# Antibody Recognition of a Helical Face on a STAS Domain

## The sequences and the site

Target, a STAS domain-containing protein from Aliamphritea: MAPFSCKPEAPDTLLLSGDLIFATAEHARQVTEARLAERTGRVVMDFSEISRVDSSALAFWLSCQRLAERNSLSLEAYNFPDEMVQMAELVGLSSSRIWK

Starting antibody Fv, heavy chain (VH) and light chain (VL): VH: QVQLPESGPRLVKPSETLSLTCSVSGESITNTKYLWTWIRQHPGKGLEWIGNIFFLNLFSYSPSLKTRLTISIDTSKNQFYLRLNSATAADTAVYYCARAIFFPTPSGKPYAIIDVWGQGTTVTVSS VL: DIVMTQSPLSLPVTPGEPASISCRSSQSFRRSNGNTSLDWYLQKPGQSPQLLIYLVSNRASGVPDRFSGSGSGTYFTLKISRVEAEDVGVYYCMQRSRSSNTFGQGTKVEIK

Predicted starting complex, target first:
Amino acid sequence: MAPFSCKPEAPDTLLLSGDLIFATAEHARQVTEARLAERTGRVVMDFSEISRVDSSALAFWLSCQRLAERNSLSLEAYNFPDEMVQMAELVGLSSSRIWK
Amino acid sequence: QVQLPESGPRLVKPSETLSLTCSVSGESITNTKYLWTWIRQHPGKGLEWIGNIFFLNLFSYSPSLKTRLTISIDTSKNQFYLRLNSATAADTAVYYCARAIFFPTPSGKPYAIIDVWGQGTTVTVSS
Amino acid sequence: DIVMTQSPLSLPVTPGEPASISCRSSQSFRRSNGNTSLDWYLQKPGQSPQLLIYLVSNRASGVPDRFSGSGSGTYFTLKISRVEAEDVGVYYCMQRSRSSNTFGQGTKVEIK
């Protein structure tokens, strides 16, 4: 299990690293929402260093989107994991909020 | 052991709203392993998928029903709901709530299957 | 929508004999990851449906090995190598595409 981290890597970018699975998801949500709460405007969440995901990663992303809506952030995902796209498709692909 | 009893009115008048509740026991509706589903079975006919909902309101609806359909979750009651507006006789069916589970297949690609079904409740739309 | 057409719709069987049910889709429905999301369910009399086969050919937990699934493209088959009395009920195929989920009409299997 690789520990999750969320770090600023550019003015509008948060780099996500490690595992985003059931065991790490609550911690991942807490630290990432804290980072989002500090920001305004456009925020890019970069998943390029995420290693493993399960369906808790989908819930993690949805939580981030809800916070972004409450705080009027423009949240975008870069390098969104294929497995997360596939799980979102199993629910409902028509939701543009999953990976845009 | 997980159970998914359906409840709601058994008789609905035409043009009224068909409303059902699925009460989830033995498992939390907020558990992100699961996808919550409504399916119906028409008299003398087969199964029809109605829609899915995932925790935090990610949902998908049958194209034929979507203009009349709402599926929702109440996490405090551990329940999810079906509302189908403007009911007609064609909506007469046995309604099942169900649970689907996400899992990695042997190739590592994710999938979901329906692993728990409710007992079903008959709703008749008739004057 | 993707239409799933089962054949036959009624299948009288004799215990001990093989049975075969086909399911044909109106179009290909491979998922973006290459999987063919075709499942089979059995609804025994007076019961809720239960999963038999997922992703074309994988038996669900507890399903006897006399059940097998196969197929590709738009044509799929469920086979029972030796029918038993407990196998009666209605068999449904189901597709899970990105846009919708669709069941076949069902095949009623019953003892002659």

Residues are numbered sequentially along each chain, not by an antibody scheme. All structures and outcomes here were computed, not measured, and whether any of these antibodies really binds is unknown.

The modelled site lies mostly on target helices. Its nonpolar part includes L58, A59, L62, L90 and V91; S55, Q86, E83, E89 and R66 add polar groups and charge. Heavy-chain F54, L56 and L58, in CDR-H2, lay against the nonpolar residues, while F102, in CDR-H3, met S55, M87 and L90. Light-chain CDR-L1 and CDR-L3 faced Q86 and E89.

## CDR-H2 and CDR-H1 on the nonpolar face

The first mutant combined heavy-chain F54W and L56F with light-chain S99Y. In the parent, F54 packed against target L58, A59, L62 and V91, and L56 against L62, S63 and R66; S99 had no steady contact. The mutant was far inferior by the score, and the parent was kept. No reliable placement emerged for the new side chains. Added bulk in CDR-H2 may have been hard to accommodate.

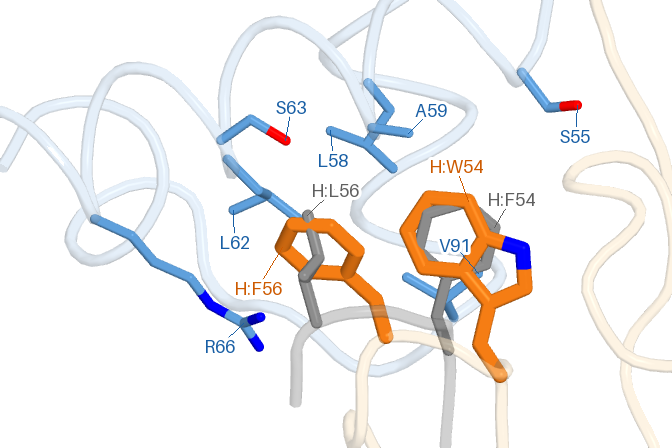
Heavy-chain F54W and L56F near target L58, L62 and V91, with the old side chains gray, the new ones orange and the target's residues blue. Throughout, dashed lines are the polar contacts of just the one model drawn; the text counts only contacts that most of the models share.

The next mutant paired heavy-chain K33A with L56F. K33, in CDR-H1, packed on target F22; L56 had the contacts just described. The pair was computed to be unfavorable, by a plain margin, and was dropped. F56 kept only R66, and A33 made just a slight contact with S55. The larger, flatter phenylalanine probably substituted poorly for leucine, though K33A may have contributed.

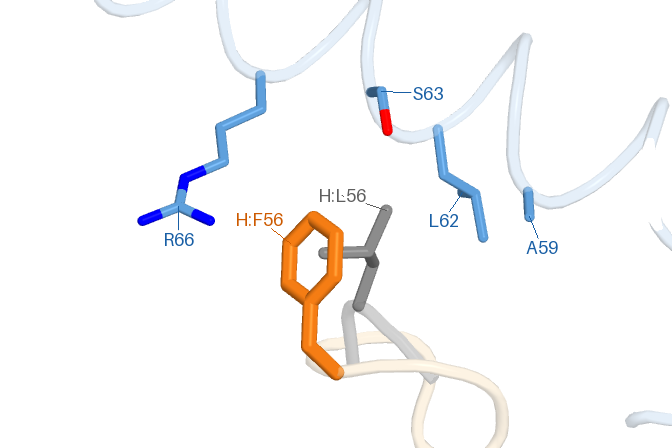
Heavy-chain L56F, with target A59, L62, S63 and R66.

Heavy-chain T32S, F54W and G108R came together in the following mutant. T32 hydrogen-bonded through its backbone to target S55 and packed on S56 and A59; F54 sat on its nonpolar patch, and G108 in CDR-H3 had no steady contact. By the score this mutant was far inferior, leaving the parent unchanged. Its interface could not be modelled with confidence, so the cause cannot be assigned; the larger tryptophan ring is one candidate.

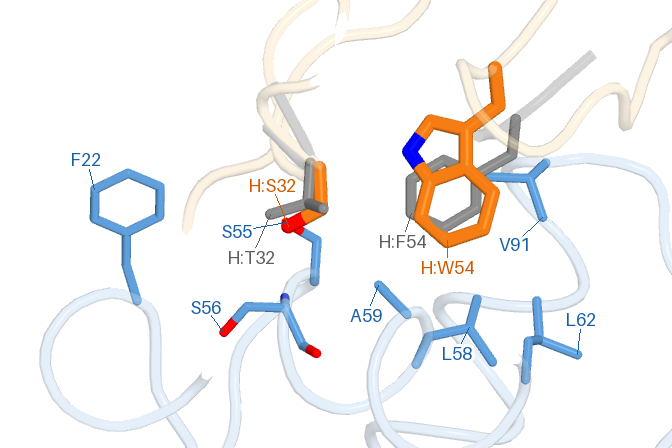
Heavy-chain T32S and F54W, with target F22, S55, L58, L62 and V91 among the residues drawn.

Another mutant carried heavy-chain T32L and F54K plus light-chain S32E. The first two positions had the contacts already given, and light-chain S32 hydrogen-bonded to target E89. The result was computed to be highly unfavorable, and the parent stood. The antibody settled in a different pose, with L32 on S94, K54 on V85 and E32 without a steady partner. Lysine's charge is a likely poor match for the nonpolar surroundings of F54.

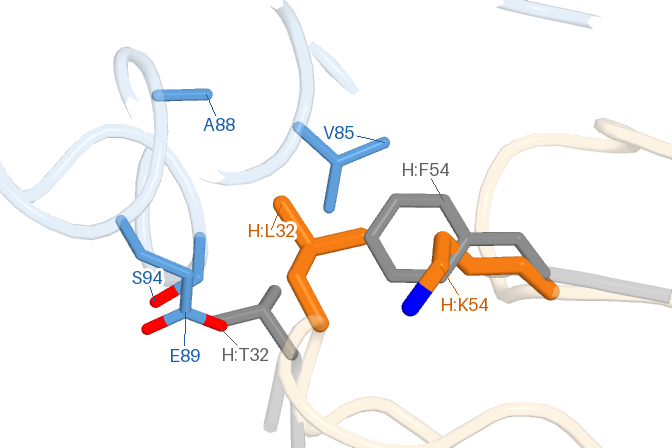
Heavy-chain T32L and F54K, with the old binder laid onto the new pose and target V85, A88, E89 and S94 drawn.

## CDR-H3 beside M87 and L90

Attention moves to heavy-chain F102L and P110R, joined by light-chain R31V. F102 packed on target S55, M87 and L90, P110 on E83, Q86 and M87, and R31 on E89 and L90. Far inferior by the score, the mutant was set aside. None of the three new side chains could be placed reliably. Loss of the aromatic ring at 102 may have mattered, but the replacements were not separated.

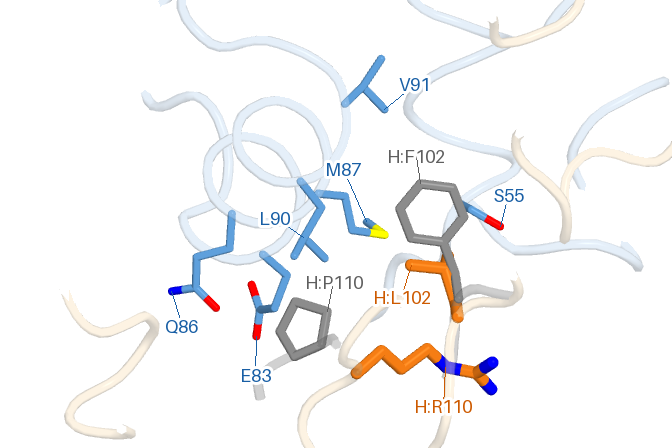
Heavy-chain F102L and P110R laid onto the earlier pose, with target S55, E83, Q86, M87 and L90 among the residues drawn.

Heavy-chain F102L returned with A112L, a CDR-H3 position that only grazed target L90. This mutant, too, was far inferior by the score and was not carried forward. In a different pose, L102 packed on D82, V85 and Q86, while L112 made slight contact with D82. Leucine is nonpolar but lacks phenylalanine's ring, which may be why it did not hold the original site.

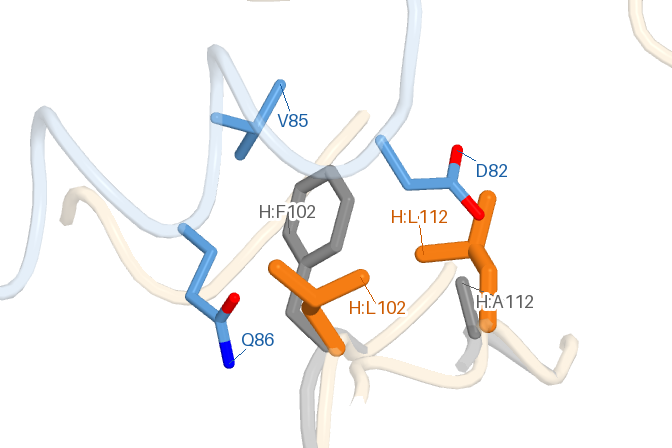
Heavy-chain F102L and A112L, with the old binder laid onto the new pose and target D82, V85 and Q86 drawn.

Heavy-chain F54V, L56M and F102Y altered three packing residues at once: F54 and L56 on the nonpolar patch, and F102 against target S55, M87 and L90. The combination was computed to be very unfavorable, and the parent remained. The model gave no dependable position for any of them. Valine's smaller, non-aromatic side chain probably covers less of the surface than F54 did.

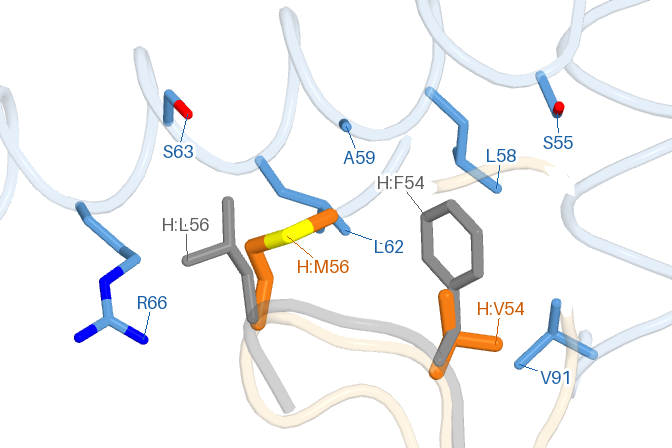
Heavy-chain F54V and L56M laid onto the earlier pose, with target L58, L62, R66 and V91 among the residues drawn.

## CDR-H2 and its flanks

Heavy-chain F54D, L58Y and F59Y fell within one loop. F54 packed on target L58, A59, L62 and V91; heavy-chain L58 on target L58, L62, V91 and I98; F59 brushed V91 and G92. The score placed this mutant far below its parent, which was retained. No trustworthy contacts could be read for the replacements. Aspartate probably suited the nonpolar patch badly because it is charged.

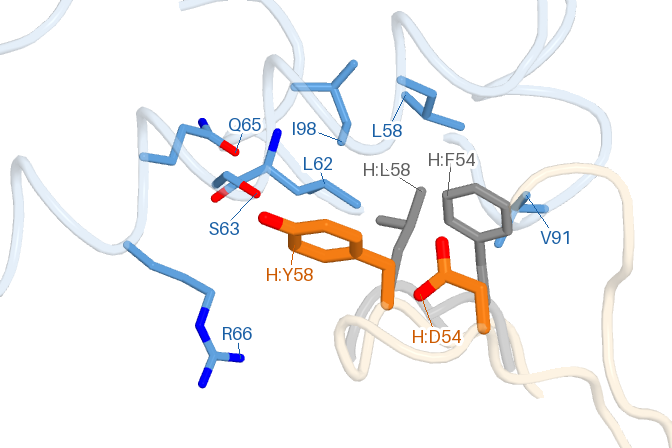
Heavy-chain F54D and L58Y laid onto the earlier pose, with target L58, L62, V91 and I98 among the residues drawn.

A mutant with heavy-chain L35M and F102Y followed. L35, in CDR-H1, packed on target V91, and F102 held its place by S55, M87 and L90. It proved far inferior by the score, so neither replacement was kept. The pose changed: M35 packed on F80, and Y102 on D82 and V85. The added hydroxyl at 102 may be unwelcome beside nonpolar side chains, although L35M could share the blame.

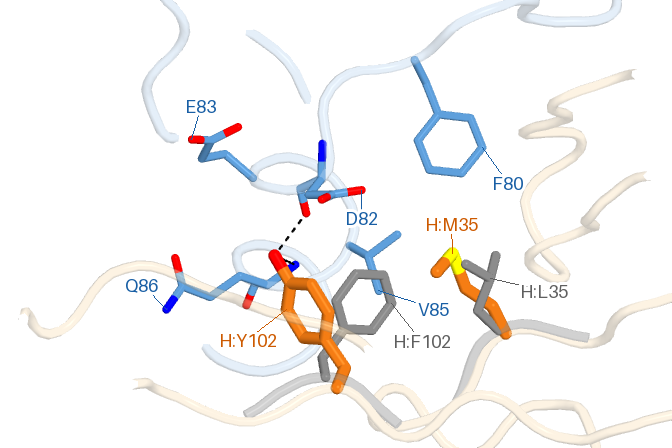
Heavy-chain L35M and F102Y, with the old binder laid onto the new pose and target F80, D82 and V85 among the residues drawn.

Heavy-chain F54Y and L58V came next, at two positions resting on target L58, L62 and V91. The mutant was superior by the score, and both replacements passed into a new parent. Y54 kept packing on L58, L62 and V91 while its side chain hydrogen-bonded to the backbone of S55. V58 packed on L62, V91 and L93. Light-chain R31 and S32 gained hydrogen bonds to Q86, although heavy-chain S60 lost one to V91. Tyrosine plausibly helped by combining an aromatic ring with a polar hydroxyl, but the two replacements were not tested apart.

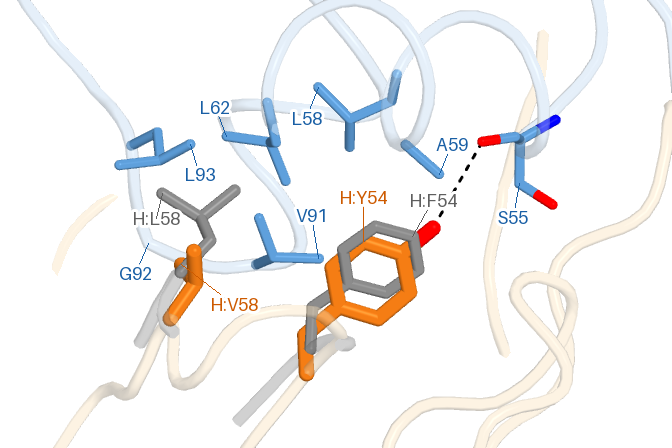
Heavy-chain F54Y and L58V, with target S55, L58, L62, V91 and L93 among the residues drawn.

From this parent, heavy-chain T32S, Y54D and S60A were combined. T32 bonded through its backbone to target S55 and packed on A59, Y54 had the contacts just gained, and S60 lightly touched V91 and G92. The mutant was computed to be far less favorable, and the parent was retained. The pose shifted. S32 kept the backbone hydrogen bond and A60 packed on V91, G92 and L93, but D54 merely grazed S55. Losing the ring at 54 is a likely contributor.

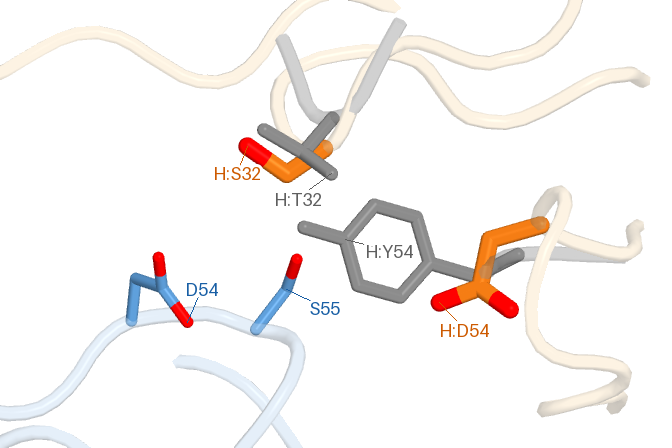
Heavy-chain T32S and Y54D, with the old binder laid onto the new pose and target D54 and S55 drawn.

## CDR-H3 and CDR-H2 around L90

Three CDR-H3 replacements, F102Y, P110K and Y111W, made up the next mutant. F102 packed on target S55, M87, L90 and V91, P110 on E83, Q86 and M87, and Y111 on L90. Far inferior by the score, it left the parent in place. The new contacts could not be resolved. A polar hydroxyl at 102 again entered nonpolar surroundings, but its share of the loss is unknown.

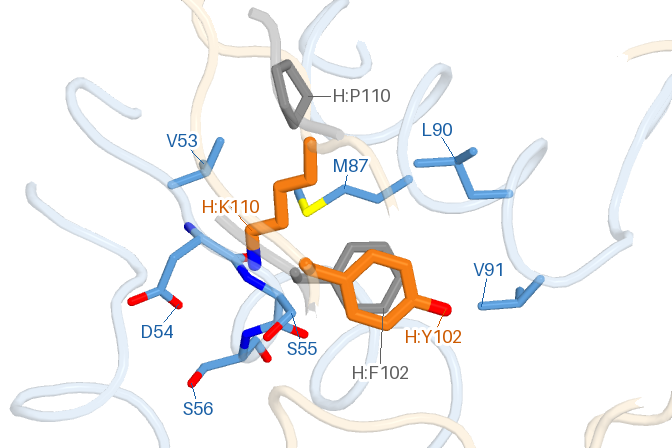
Heavy-chain F102Y and P110K laid onto the earlier pose, with target S55, M87, L90 and V91 among the residues drawn.

In CDR-H2, heavy-chain N52Y was joined to Y54N. N52 only skimmed target L90, whereas Y54 packed on L58, L62 and V91 and hydrogen-bonded to the S55 backbone. The outcome was computed to be strongly unfavorable, and the parent persisted. Neither new side chain had a reliable placement. Asparagine is polar but has no ring to cover the nonpolar patch, a probable weakness.

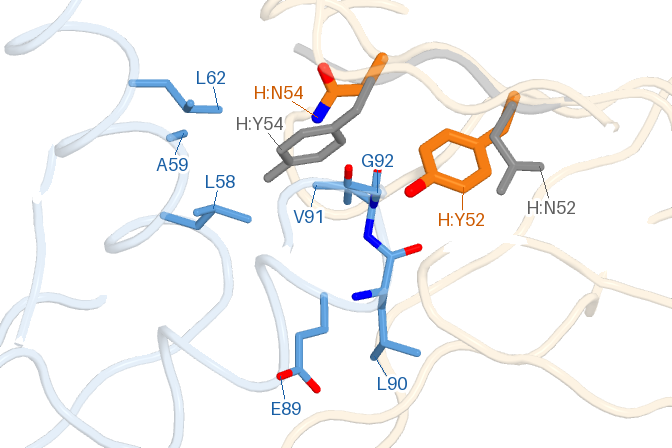
Heavy-chain N52Y and Y54N laid onto the earlier pose, with target L58, L62, L90 and V91 among the residues drawn.

## The light-chain loops and their heavy-chain neighbors

Light-chain R96P and R98I changed two CDR-L3 arginines. R96 lightly touched target L90, and R98 packed on E89. By the score the mutant was far inferior, and the arginines stayed. P96 had no steady contact, and I98 only brushed E89 and G92. Removing positive charge near acidic E89 is a reasonable explanation, despite new heavy-chain hydrogen bonds to S55 and S56.

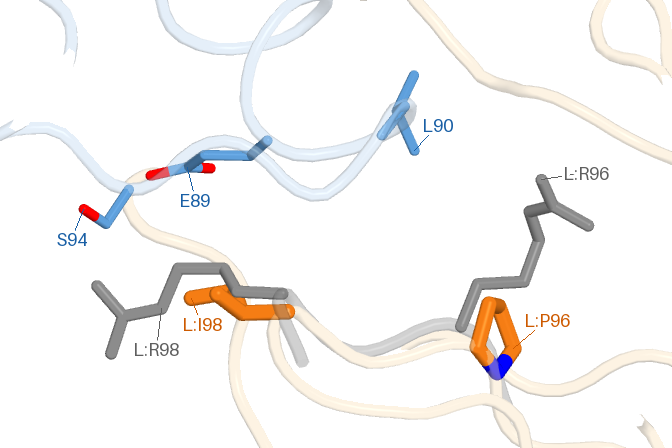
Light-chain R96P and R98I, with target E89, L90 and S94.

Heavy-chain F55N and Y111F formed another pair. F55 packed on target A59, and Y111 on L90. The mutant was inferior by a plain margin, and the parent was kept. N55 packed on A59 and L62 and hydrogen-bonded to R66, but F111 hardly met L90, and L56 lost its packing on L62 and S63. Those losses may have outweighed the new polar contacts.

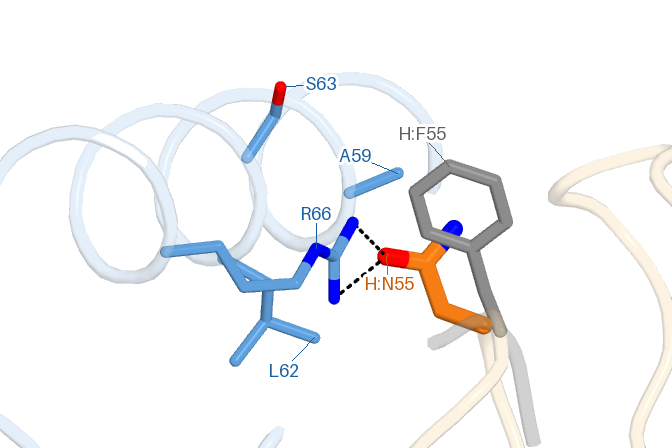
Heavy-chain F55N, with target A59, L62, S63 and R66.

Heavy-chain K33D was then coupled with light-chain S32W. K33 barely reached target S55, while S32 hydrogen-bonded to Q86 and E89. The pair was computed to be far from favorable, and neither replacement was adopted. Yet D33 hydrogen-bonded to S55, and W32 packed on V85 and E89 and hydrogen-bonded to E89. Y54 lost its bond to the S55 backbone, but the contacts alone do not explain so large a drop.

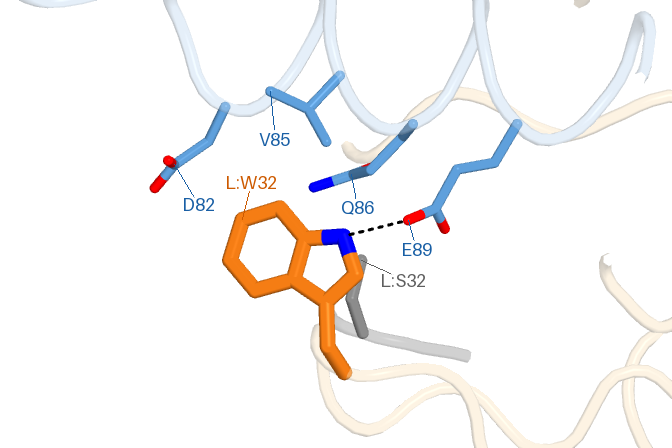
Light-chain S32W, with target D82, V85, Q86 and E89.

Heavy-chain F102E, P110R and Y111R put three charged side chains into CDR-H3, where the parent's residues packed around target M87 and L90. The mutant was far inferior by the score and was discarded. No confident contacts could be assigned. Charge is probably a poor replacement for nonpolar and aromatic packing here, though the three positions were not isolated.

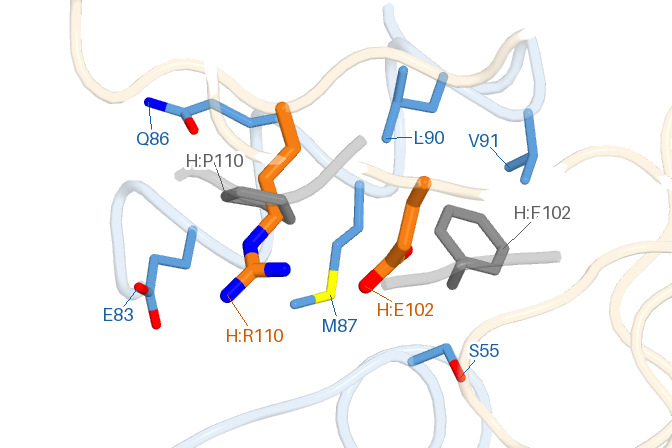
Heavy-chain F102E and P110R, with target S55, E83, Q86, M87 and L90 among the residues drawn.

A further mutant joined heavy-chain S60N to light-chain R31F and S99Y. S60 brushed target V91 and G92; R31 hydrogen-bonded to Q86, formed a salt bridge with E89 and packed on L90; S99 had no steady contact. This mutant was superior by the score, and all three replacements entered the new parent. N60 packed on G92, and F31 on Q86, E89 and L90, while Y99 still lacked a steady contact. The aromatic ring of F31 may compensate for the lost salt bridge by packing on L90, but no single replacement can claim the gain.

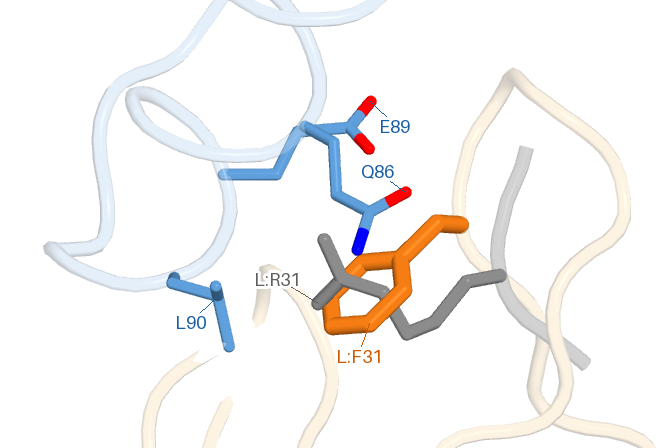
Light-chain R31F, with target Q86, E89 and L90.

## What this target wants from a binder

The overall best was this last mutant, computed to be far superior to the starting antibody. It carries heavy-chain F54Y, L58V and S60N with light-chain R31F and S99Y.

Final antibody Fv, heavy chain and light chain: VH: QVQLPESGPRLVKPSETLSLTCSVSGESITNTKYLWTWIRQHPGKGLEWIGNIYFLNVFNYSPSLKTRLTISIDTSKNQFYLRLNSATAADTAVYYCARAIFFPTPSGKPYAIIDVWGQGTTVTVSS VL: DIVMTQSPLSLPVTPGEPASISCRSSQSFRFSNGNTSLDWYLQKPGQSPQLLIYLVSNRASGVPDRFSGSGSGTYFTLKISRVEAEDVGVYYCMQRSRYSNTFGQGTKVEIK

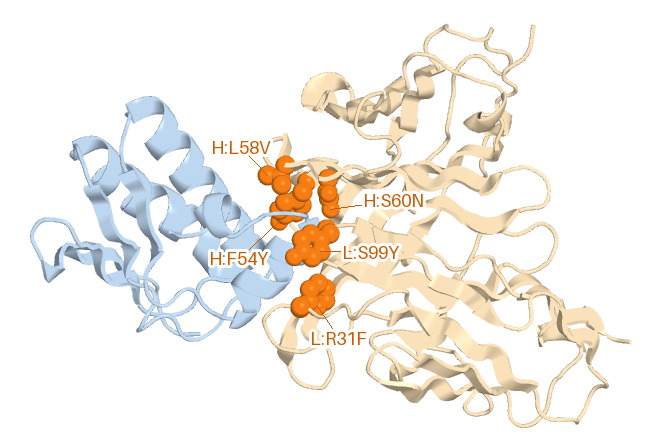
The whole final complex, with the target pale blue, the binder pale orange and the side chains that differ from the start shown as orange spheres.

The predictions favor an aromatic residue at heavy-chain 54, with tyrosine best supported: it packs on L58, L62 and V91 and reaches the S55 backbone. Tryptophan, valine, lysine, aspartate and asparagine there all appeared in inferior mutants. Beside it, leucine at 56 and a compact nonpolar residue, such as valine, at 58 are favored.

In CDR-H3, phenylalanine at 102 is the safest choice; leucine, tyrosine and glutamate all accompanied large losses. Proline at 110 and tyrosine at 111 also merit keeping, and lysine or arginine at 110 found no support despite acidic E83 nearby.

On the light chain, the predictions favor an aromatic ring at 31, the small polar serine at 32, and arginines at 96 and 98 near E89. Charged residues facing the nonpolar patch are best avoided. New hydrogen bonds should not be trusted alone, since mutants that gained them could still be inferior. Most replacements were tested in combination, so these preferences by position remain provisional.